Our target was an RNase III domain-containing protein from a Candidatus Bathyarchaeota archaeon, possibly just one domain of it. The site was a largely hydrophobic stretch of helices, bordered by the target's N-terminus and by a loop carrying two arginines.

Here is the target: MMKLFPFVEKFRSLEEVMADHKLAALGDAFVNFVYSLALSKKENRPLGIRVKGSVLSKSLKAAELRGFLPSRIDSHAQADAAEALIVYAWMRNIISINEAISILSEADTATEAFTRLLRVIAERIKKKERKGLF

And here is the starting minibinder, 72 residues long: HEDDESDFFLFILLRILQFLINNDDDDDEDFKSLYEIVASYVNTDDDDGSFLLRFAYRFLRAILRAIRKFAS

Backbone model:
């Protein structure tokens, strides 16, 4: 994973990750694909669905991750921050696609699904910070 | 036209995934798992399955674009 994406080593903080527009664009593609896989597993048939930005911004708030963001940013920027964080975690091997599918497929709503995923990511990043990996 | 588009997407997706598998260093087999998932849709005629393959294509294309930007 990191051999394919050596640019992830340049980020020094979660604030930098969550503000990066290029990560957010990649994160949009990642989130839509992985959530569609999770729903396909849950419904036992192939499904494609786009994740709404409001779902992602609400999930970021519920996971208590807005503290890494500037005050008074809009919900679109919060959705981008969530997408950037999620794909960053995947590129850093903090979360696998199979784990993300499992977490997302167990929730009843999309907002709950992404809240749980973001909480798992945040906990694993916190553990890496205690080991000096940030 | 649309039947050809679906076959084209599947072919392109599998080629991209094989490239990523060959260039990934042993990382939870995510790309191998994705290869198996995408290949399983070879007999899918469902419109919802078509949307899933389109999202797969968008994701994998974004991955390749990110890799190329860094390499240049």
């Amino acid at each position: 994973m990191m051999k394919l994406f050596p640019f992830v080593e340049k980020f020094r903080s979660l604030e930098e990750v969550m503000a990066d527009h290029k990560l957010a664009a990649l994160g949009d593609a990642f989130v839509n694909f992985v959530y569609s896989l999770a729903l396909s597993k849950k419904e036992n048939r192939p499904l494609g669905i786009r994740v709404k930005g409001s779902v992602l911004s609400k999930s970021l708030k519920a996971a208590e991750l807005r503290g890494f963001l500037p005050s008074r940013i809009d919900s679109h920027a919060q959705a981008d921050a969530a997408e950037a964080l999620i794909v960053y975690a995947w590129m850093r091997n903090i979360i696998s696609i199979n784990e993300a599918i499992s977490i997302l497929s167990e929730a009843d709503t999309a907002t709950e699904a992404f809240t749980r995923l973001l909480r798992v990511i945040a906990e694993r990043i916190k553990k890496k910070e205690r080991k000096g990996l940030f | 036209h649309e039947d050809d588009e679906s076959d084209f997407f599947l072919f392109i997706l599998l080629r991209i995934l094989q490239f990523l598998i060959n260039n990934d260093d042993d990382d939870d087999e995510d790309f191998k798992s994705l290869y198996e998932i995408v290949a399983s849709y070879v007999n899918t005629d469902d419109d919802d399955g078509s949307f899933l393959l389109r999202f797969a294509y968008r994701f994998l294309r974004a991955i390749l674009r990110a890799i190329r930007k860094f390499a240049s």

Every structure and binding outcome that follows was a prediction, with no experimental measurement behind it. A script chose the swaps, and each candidate was built on the best design so far, which I'll call the template. Swapped residues always belong to the binder.

## Candidate 1

We began with F31A, L34M, F55Y and A56G. In the binder's second helix, F31 lay against target M1, L4 and W90, and L34 against target F33 and I97. In the third, F55 covered target N32, F33 and loop residues G48 to R50, while A56 met target F33.

Against the target, this form was predicted to perform far worse than the template. No reliable bound structure emerged. Lost hydrophobic surface and a helix-weakening glycine were plausible causes, but the swaps could not be separated.

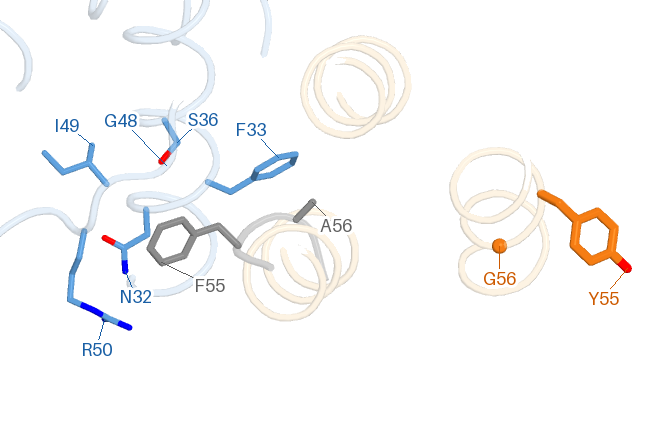
F55Y and A56G are laid onto the template's pose near target F33 and G48 to R50, with old side chains gray, new ones orange and target residues blue. Only one of the repeated predictions is pictured each time, with dashes for its possible hydrogen bonds; the text counts only contacts that most of the models share.

## Candidate 2

Next came F31W and F70M. F31 touched target M1, L4 and W90; F70, late in the third helix, rested on target P6 and F7.

The variant was predicted to bind the target worse, and its placement was uncertain. Tryptophan may have been too bulky beside target W90, though the methionine could also have contributed.

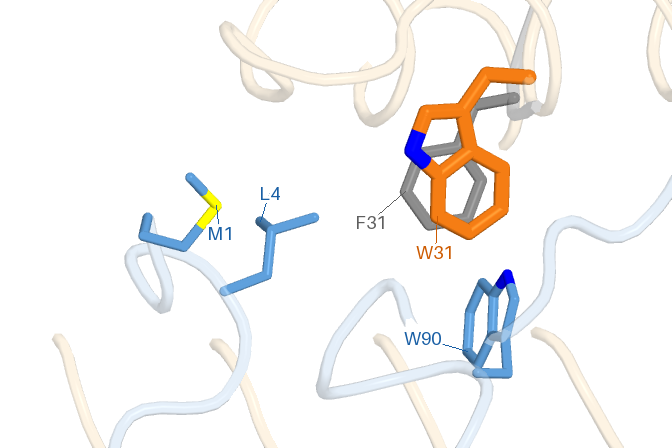
F31W is shown with target M1, L4 and W90.

## Candidate 3

F51S changed a third-helix phenylalanine whose only partner was target G48.

After F51S, the binder was expected to bind tighter, and this became the template. Serine kept the G48 contact, and binder D28 gained one with target M1. A glycine offers a large ring little to bury against, so a small polar residue may have suited this spot better.

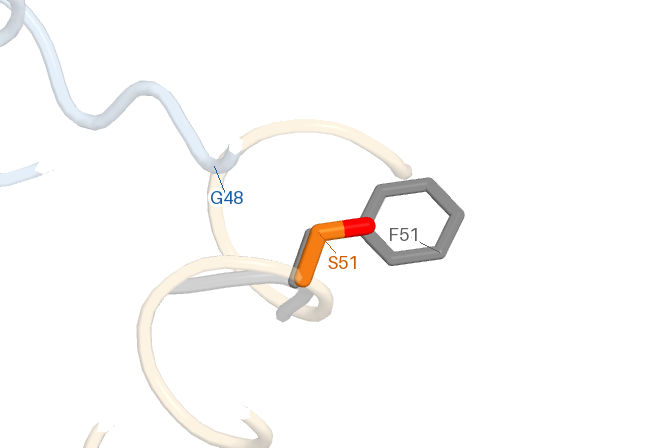
F51S is shown beside target G48.

## Candidate 4

One position along came L52F. The leucine sat among target F33, S36, L37 and P46.

Grafting L52F onto the template greatly loosened its predicted grip, leaving no dependable pose. The likely reason was shape: a hollow that fits a branched leucine need not accept a larger, rigid ring.

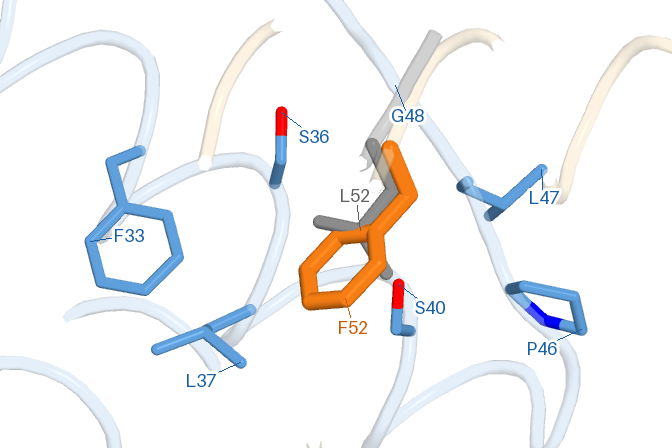
L52F is shown among target F33, S36, L37 and P46.

## Candidate 5

This candidate paired I21V with F55K. I21, in the first helix, had no lasting target contact, whereas F55 spanned target N32, F33 and G48 to R50.

This form performed far worse than the template in the prediction, and could not be placed with confidence. Lysine removed a broad aromatic surface and would bring positive charge near target R50. That was a reasonable suspect, although I21V could not be cleared.

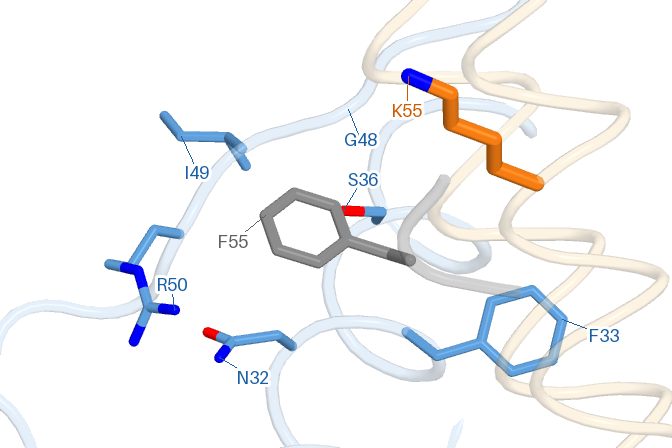
F55K is laid onto the template's pose near target N32, F33 and R50.

## Candidate 6

L20I and I21V altered neighbors in the first helix, neither in steady contact with the target.

The variant was predicted to bind far worse, with no trustworthy complex. Interface contacts did not explain this. Perhaps these residues supported the binder's own fold.

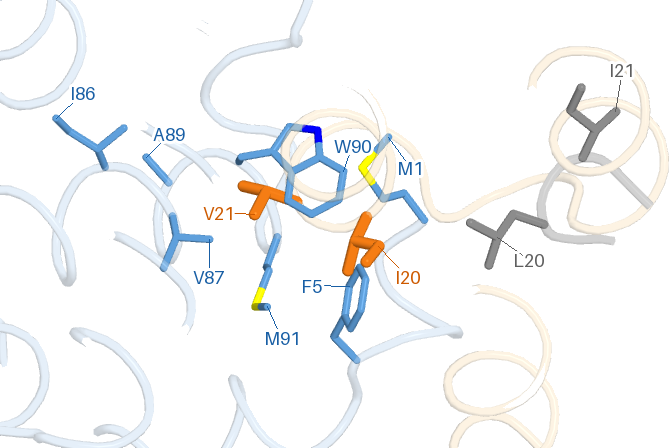
L20I and I21V are laid onto the template's pose, with target M1, F5 and W90 among the residues drawn.

## Candidate 7

Here D25E accompanied L52F. D25, in the loop after the first helix, had no stable partner in this template; L52 nestled against target F33, S36, L37 and P46.

After these swaps, the binder was expected to bind much more loosely, and its pose was unresolved. Since L52F had done similar damage alone, crowding there could have accounted for it.

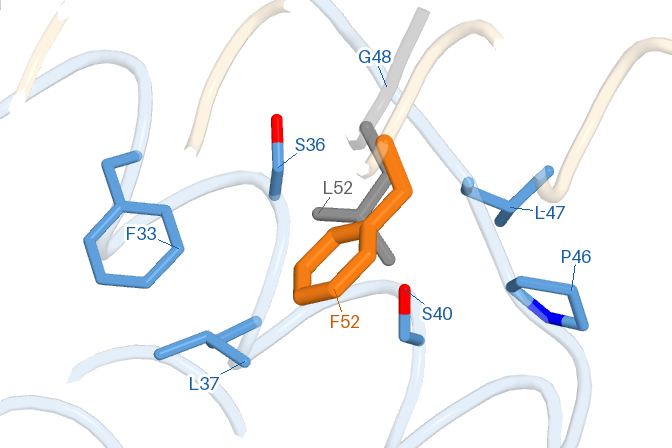
L52F appears with target F33, S36, L37 and P46.

## Candidate 8

Y41K and F70S replaced two aromatics. Y41, in the second helix, leaned on target P46, and F70 lay by target F7.

Adding both to the template sharply loosened its modelled grip. No convincing pose remained. Rings stack well on proline, so losing the tyrosine may have mattered, but neither swap was tested alone.

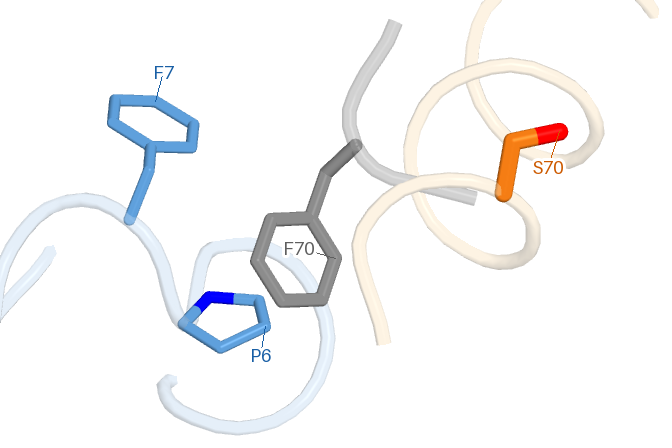
F70S is laid onto the template's pose beside target P6 and F7.

## Candidate 9

Then came D24G and A71N. Loop residue D24 hydrogen-bonded to the backbone of target M1, while A71, near the binder's end, had no regular target partner.

Against the target, this form was predicted to perform better than the template, and both swaps were carried forward. G24 only grazed target K3 and L4, N71 made no steady contact, and binder D48 and S51 lost their links to target G48. The contacts did not explain the gain; glycine may have let the loop settle more comfortably.

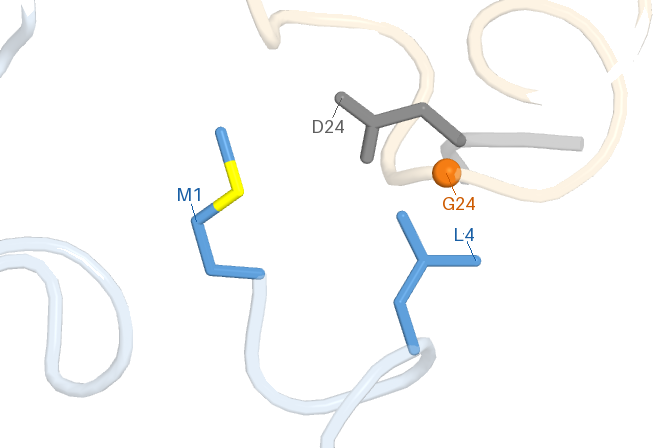
D24G is shown with target M1 and L4.

## Candidate 10

D26V changed another aspartate in that loop, one without a persistent target contact.

The D26V variant was computed to bind the target far worse, and no clear binding mode emerged. Aspartate suits exposed turns, so a hydrophobic, branched valine may have disturbed the loop's shape.

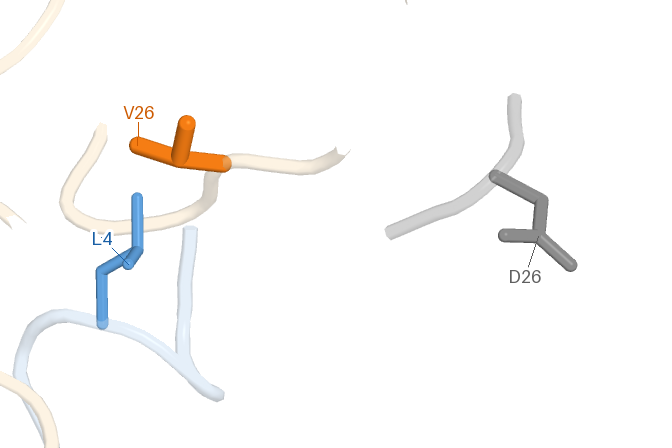
D26V is laid onto the template's pose, with target L4 drawn.

## Candidate 11

A66N and K69W both fell in the third helix. A66 brushed target F7 and L26, and K69 sat near another positive charge, target K22.

After these swaps, the binder was expected to bind far more loosely. N66 kept the same faint contacts and W69 skimmed K22, but binder D30 and F31 lost target M1, and binder I67 lost target F5. Any benefit from relieving the repulsion was apparently outweighed by poorer packing elsewhere.

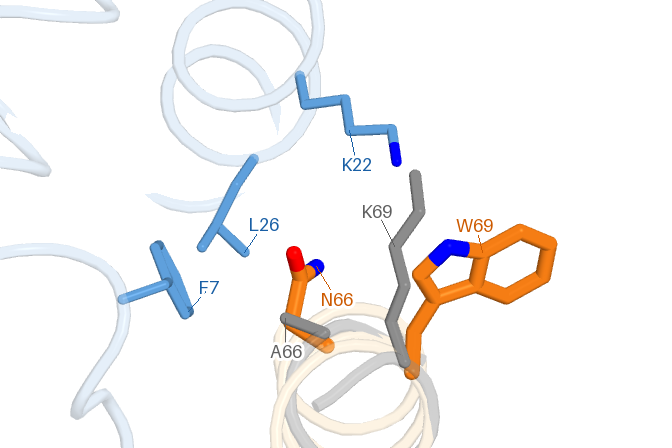
A66N and K69W are shown with target F7, K22 and L26.

## Candidate 12

D27E lengthened a loop side chain that had no consistent contact with the target.

Grafting D27E onto the template loosened its predicted grip. E27 reached target F5, and binder D26 gained a hydrogen bond to target N93, yet binder D30 and F31 again lost target M1. The new contacts seemed to be worth less than those they displaced.

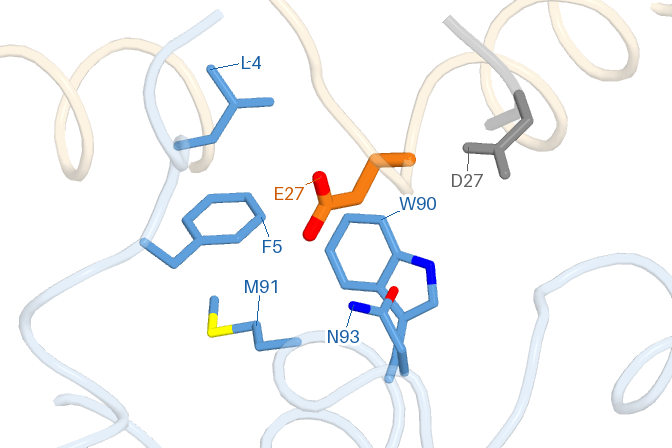
D27E is shown near target F5, W90 and N93, with the old binder laid onto the new pose.

## Candidate 13

This one combined D7L, L13I, I63V and F70D. D7 and L13, in the first helix, had no steady target partners. In the third helix, I63 touched target F5, L26 and W90, and F70 touched target F7.

This form was predicted to outperform the template, and it took over with all four swaps. V63 kept only target F5, D70 lay against target P6 and F7, and L7 and I13 still made no lasting contact. Binder K69 was no longer close to target K22. Reduced repulsion may have helped, but no single swap could claim the gain.

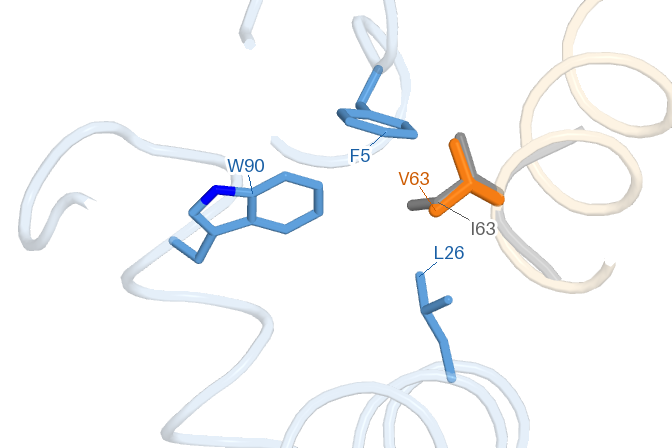
I63V is shown with target F5, L26 and W90.

## Candidate 14

D25E and F55K now came together. In this template D25 hydrogen-bonded to the backbone of target M1, and F55 still covered target N32, F33 and G48 to R50.

The variant was predicted to bind far worse, without a reliable pose. F55K had now fared badly with two different companions, which suggested that the ring mattered, though neither companion had been shown to be harmless.

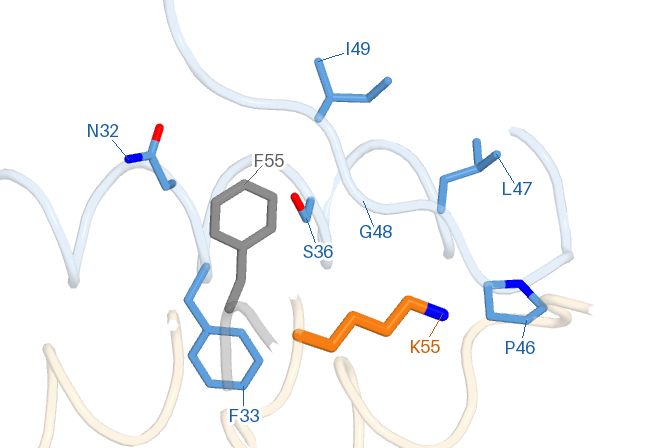
F55K is laid onto the template's pose near target N32, F33, G48 and I49.

## Candidate 15

L20Y and F55W enlarged two side chains. L20 made glancing contact with target L4, while F55 lay between target F33 and the G48 to R50 stretch.

After the pair, the binder was expected to bind much more loosely, and its position was undetermined. Tryptophan may have overfilled the phenylalanine's space, or tyrosine may have upset the first helix.

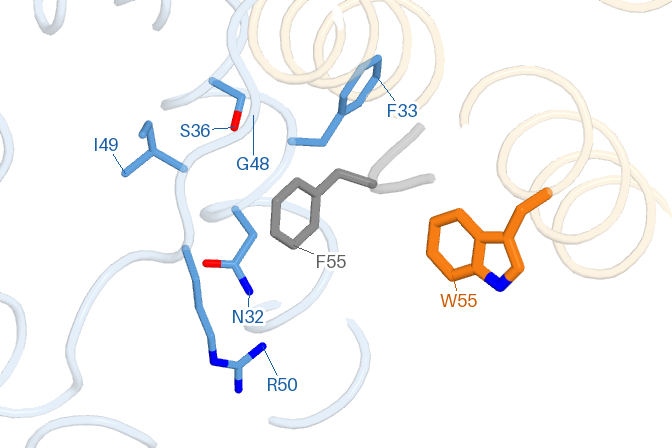
F55W is laid onto the template's pose near target F33 and G48 to R50.

## Candidate 16

D26V returned on the newer template, where D26 still lacked a steady target partner.

The swap again greatly weakened the modelled grip and left no credible pose. The same result in two backgrounds supported a structural role for this aspartate, one that target contacts did not reveal.

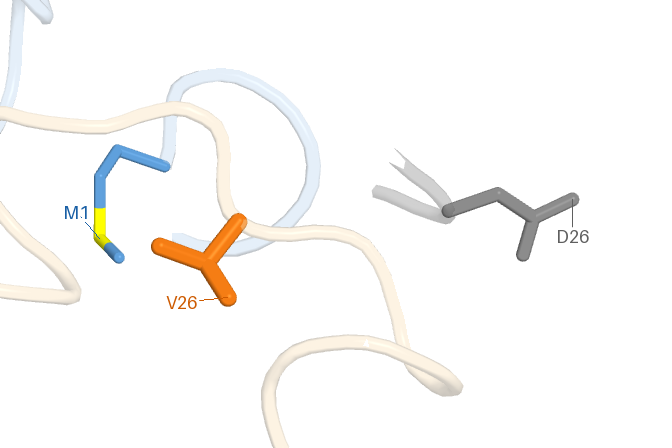
D26V is laid onto the template's pose, with target M1 drawn.

## Candidate 17

D28L and D30S replaced two aspartates. Binder D28, in the loop, touched target M1 and hydrogen-bonded to its backbone. D30, in the second helix, met target M1, S96 and I97, and hydrogen-bonded to target W90 and the I97 backbone.

Against the target, this form was predicted to perform far worse than the template. L28 held no steady contact, and S30 only brushed target S96 and N98. Binder F31 lost target M1, while L52 and F55 lost target F33. The missing hydrogen bonds had probably helped seat the hydrophobic face, though the two swaps' shares were unknown.

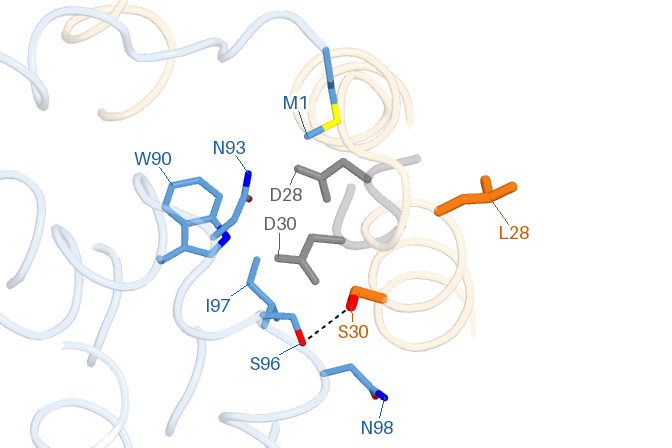
D28L and D30S are shown with target M1, W90, S96, I97 and N98.

## What the target wanted

The best design overall was candidate 13, carrying F51S, D24G, A71N, D7L, L13I, I63V and F70D. It was predicted to bind far better than the start, with a confidently modelled interface.

Its sequence was: HEDDESLFFLFIILRILQFLINNGDDDDEDFKSLYEIVASYVNTDDDDGSSLLRFAYRFLRAVLRAIRKDNS

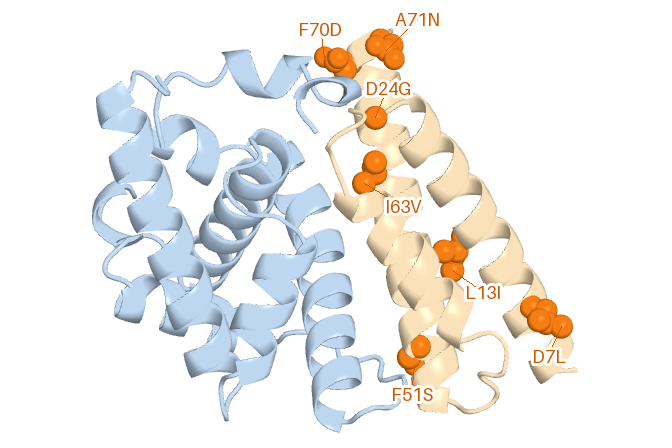
The whole final complex is shown with the target pale blue, the binder pale orange and side chains that differ from the start as orange spheres.

The predictions favored a closely fitted hydrophobic center. Binder L34, L52, F55, A56 and F59 gathered around target F33, while binder F31, V63 and I67 covered the patch formed by target M1, L4, F5 and W90. Leucine was clearly preferred to phenylalanine at 52. Phenylalanine looked best at 31 and 55, as did tyrosine at 41, although those positions changed only alongside others.

Around that center, the favored designs kept polar anchors: binder D30 bonded to target W90 and I97, binder S33 to target N98, and binder D48 paired with target R45. In the best design, binder D25 and D28 also held the backbone of target M1. The edges needed less bulk, with serine preferred at 51, and glycine at 24, valine at 63 and aspartate at 70 all accepted in combination.

The predictions argued against enlarging the central side chains, putting lysine at 55, or trading away contact with target M1. They also counselled care at binder positions 26 and 27, and at 20 and 21 taken together, where residues with little or no target contact still proved costly to change.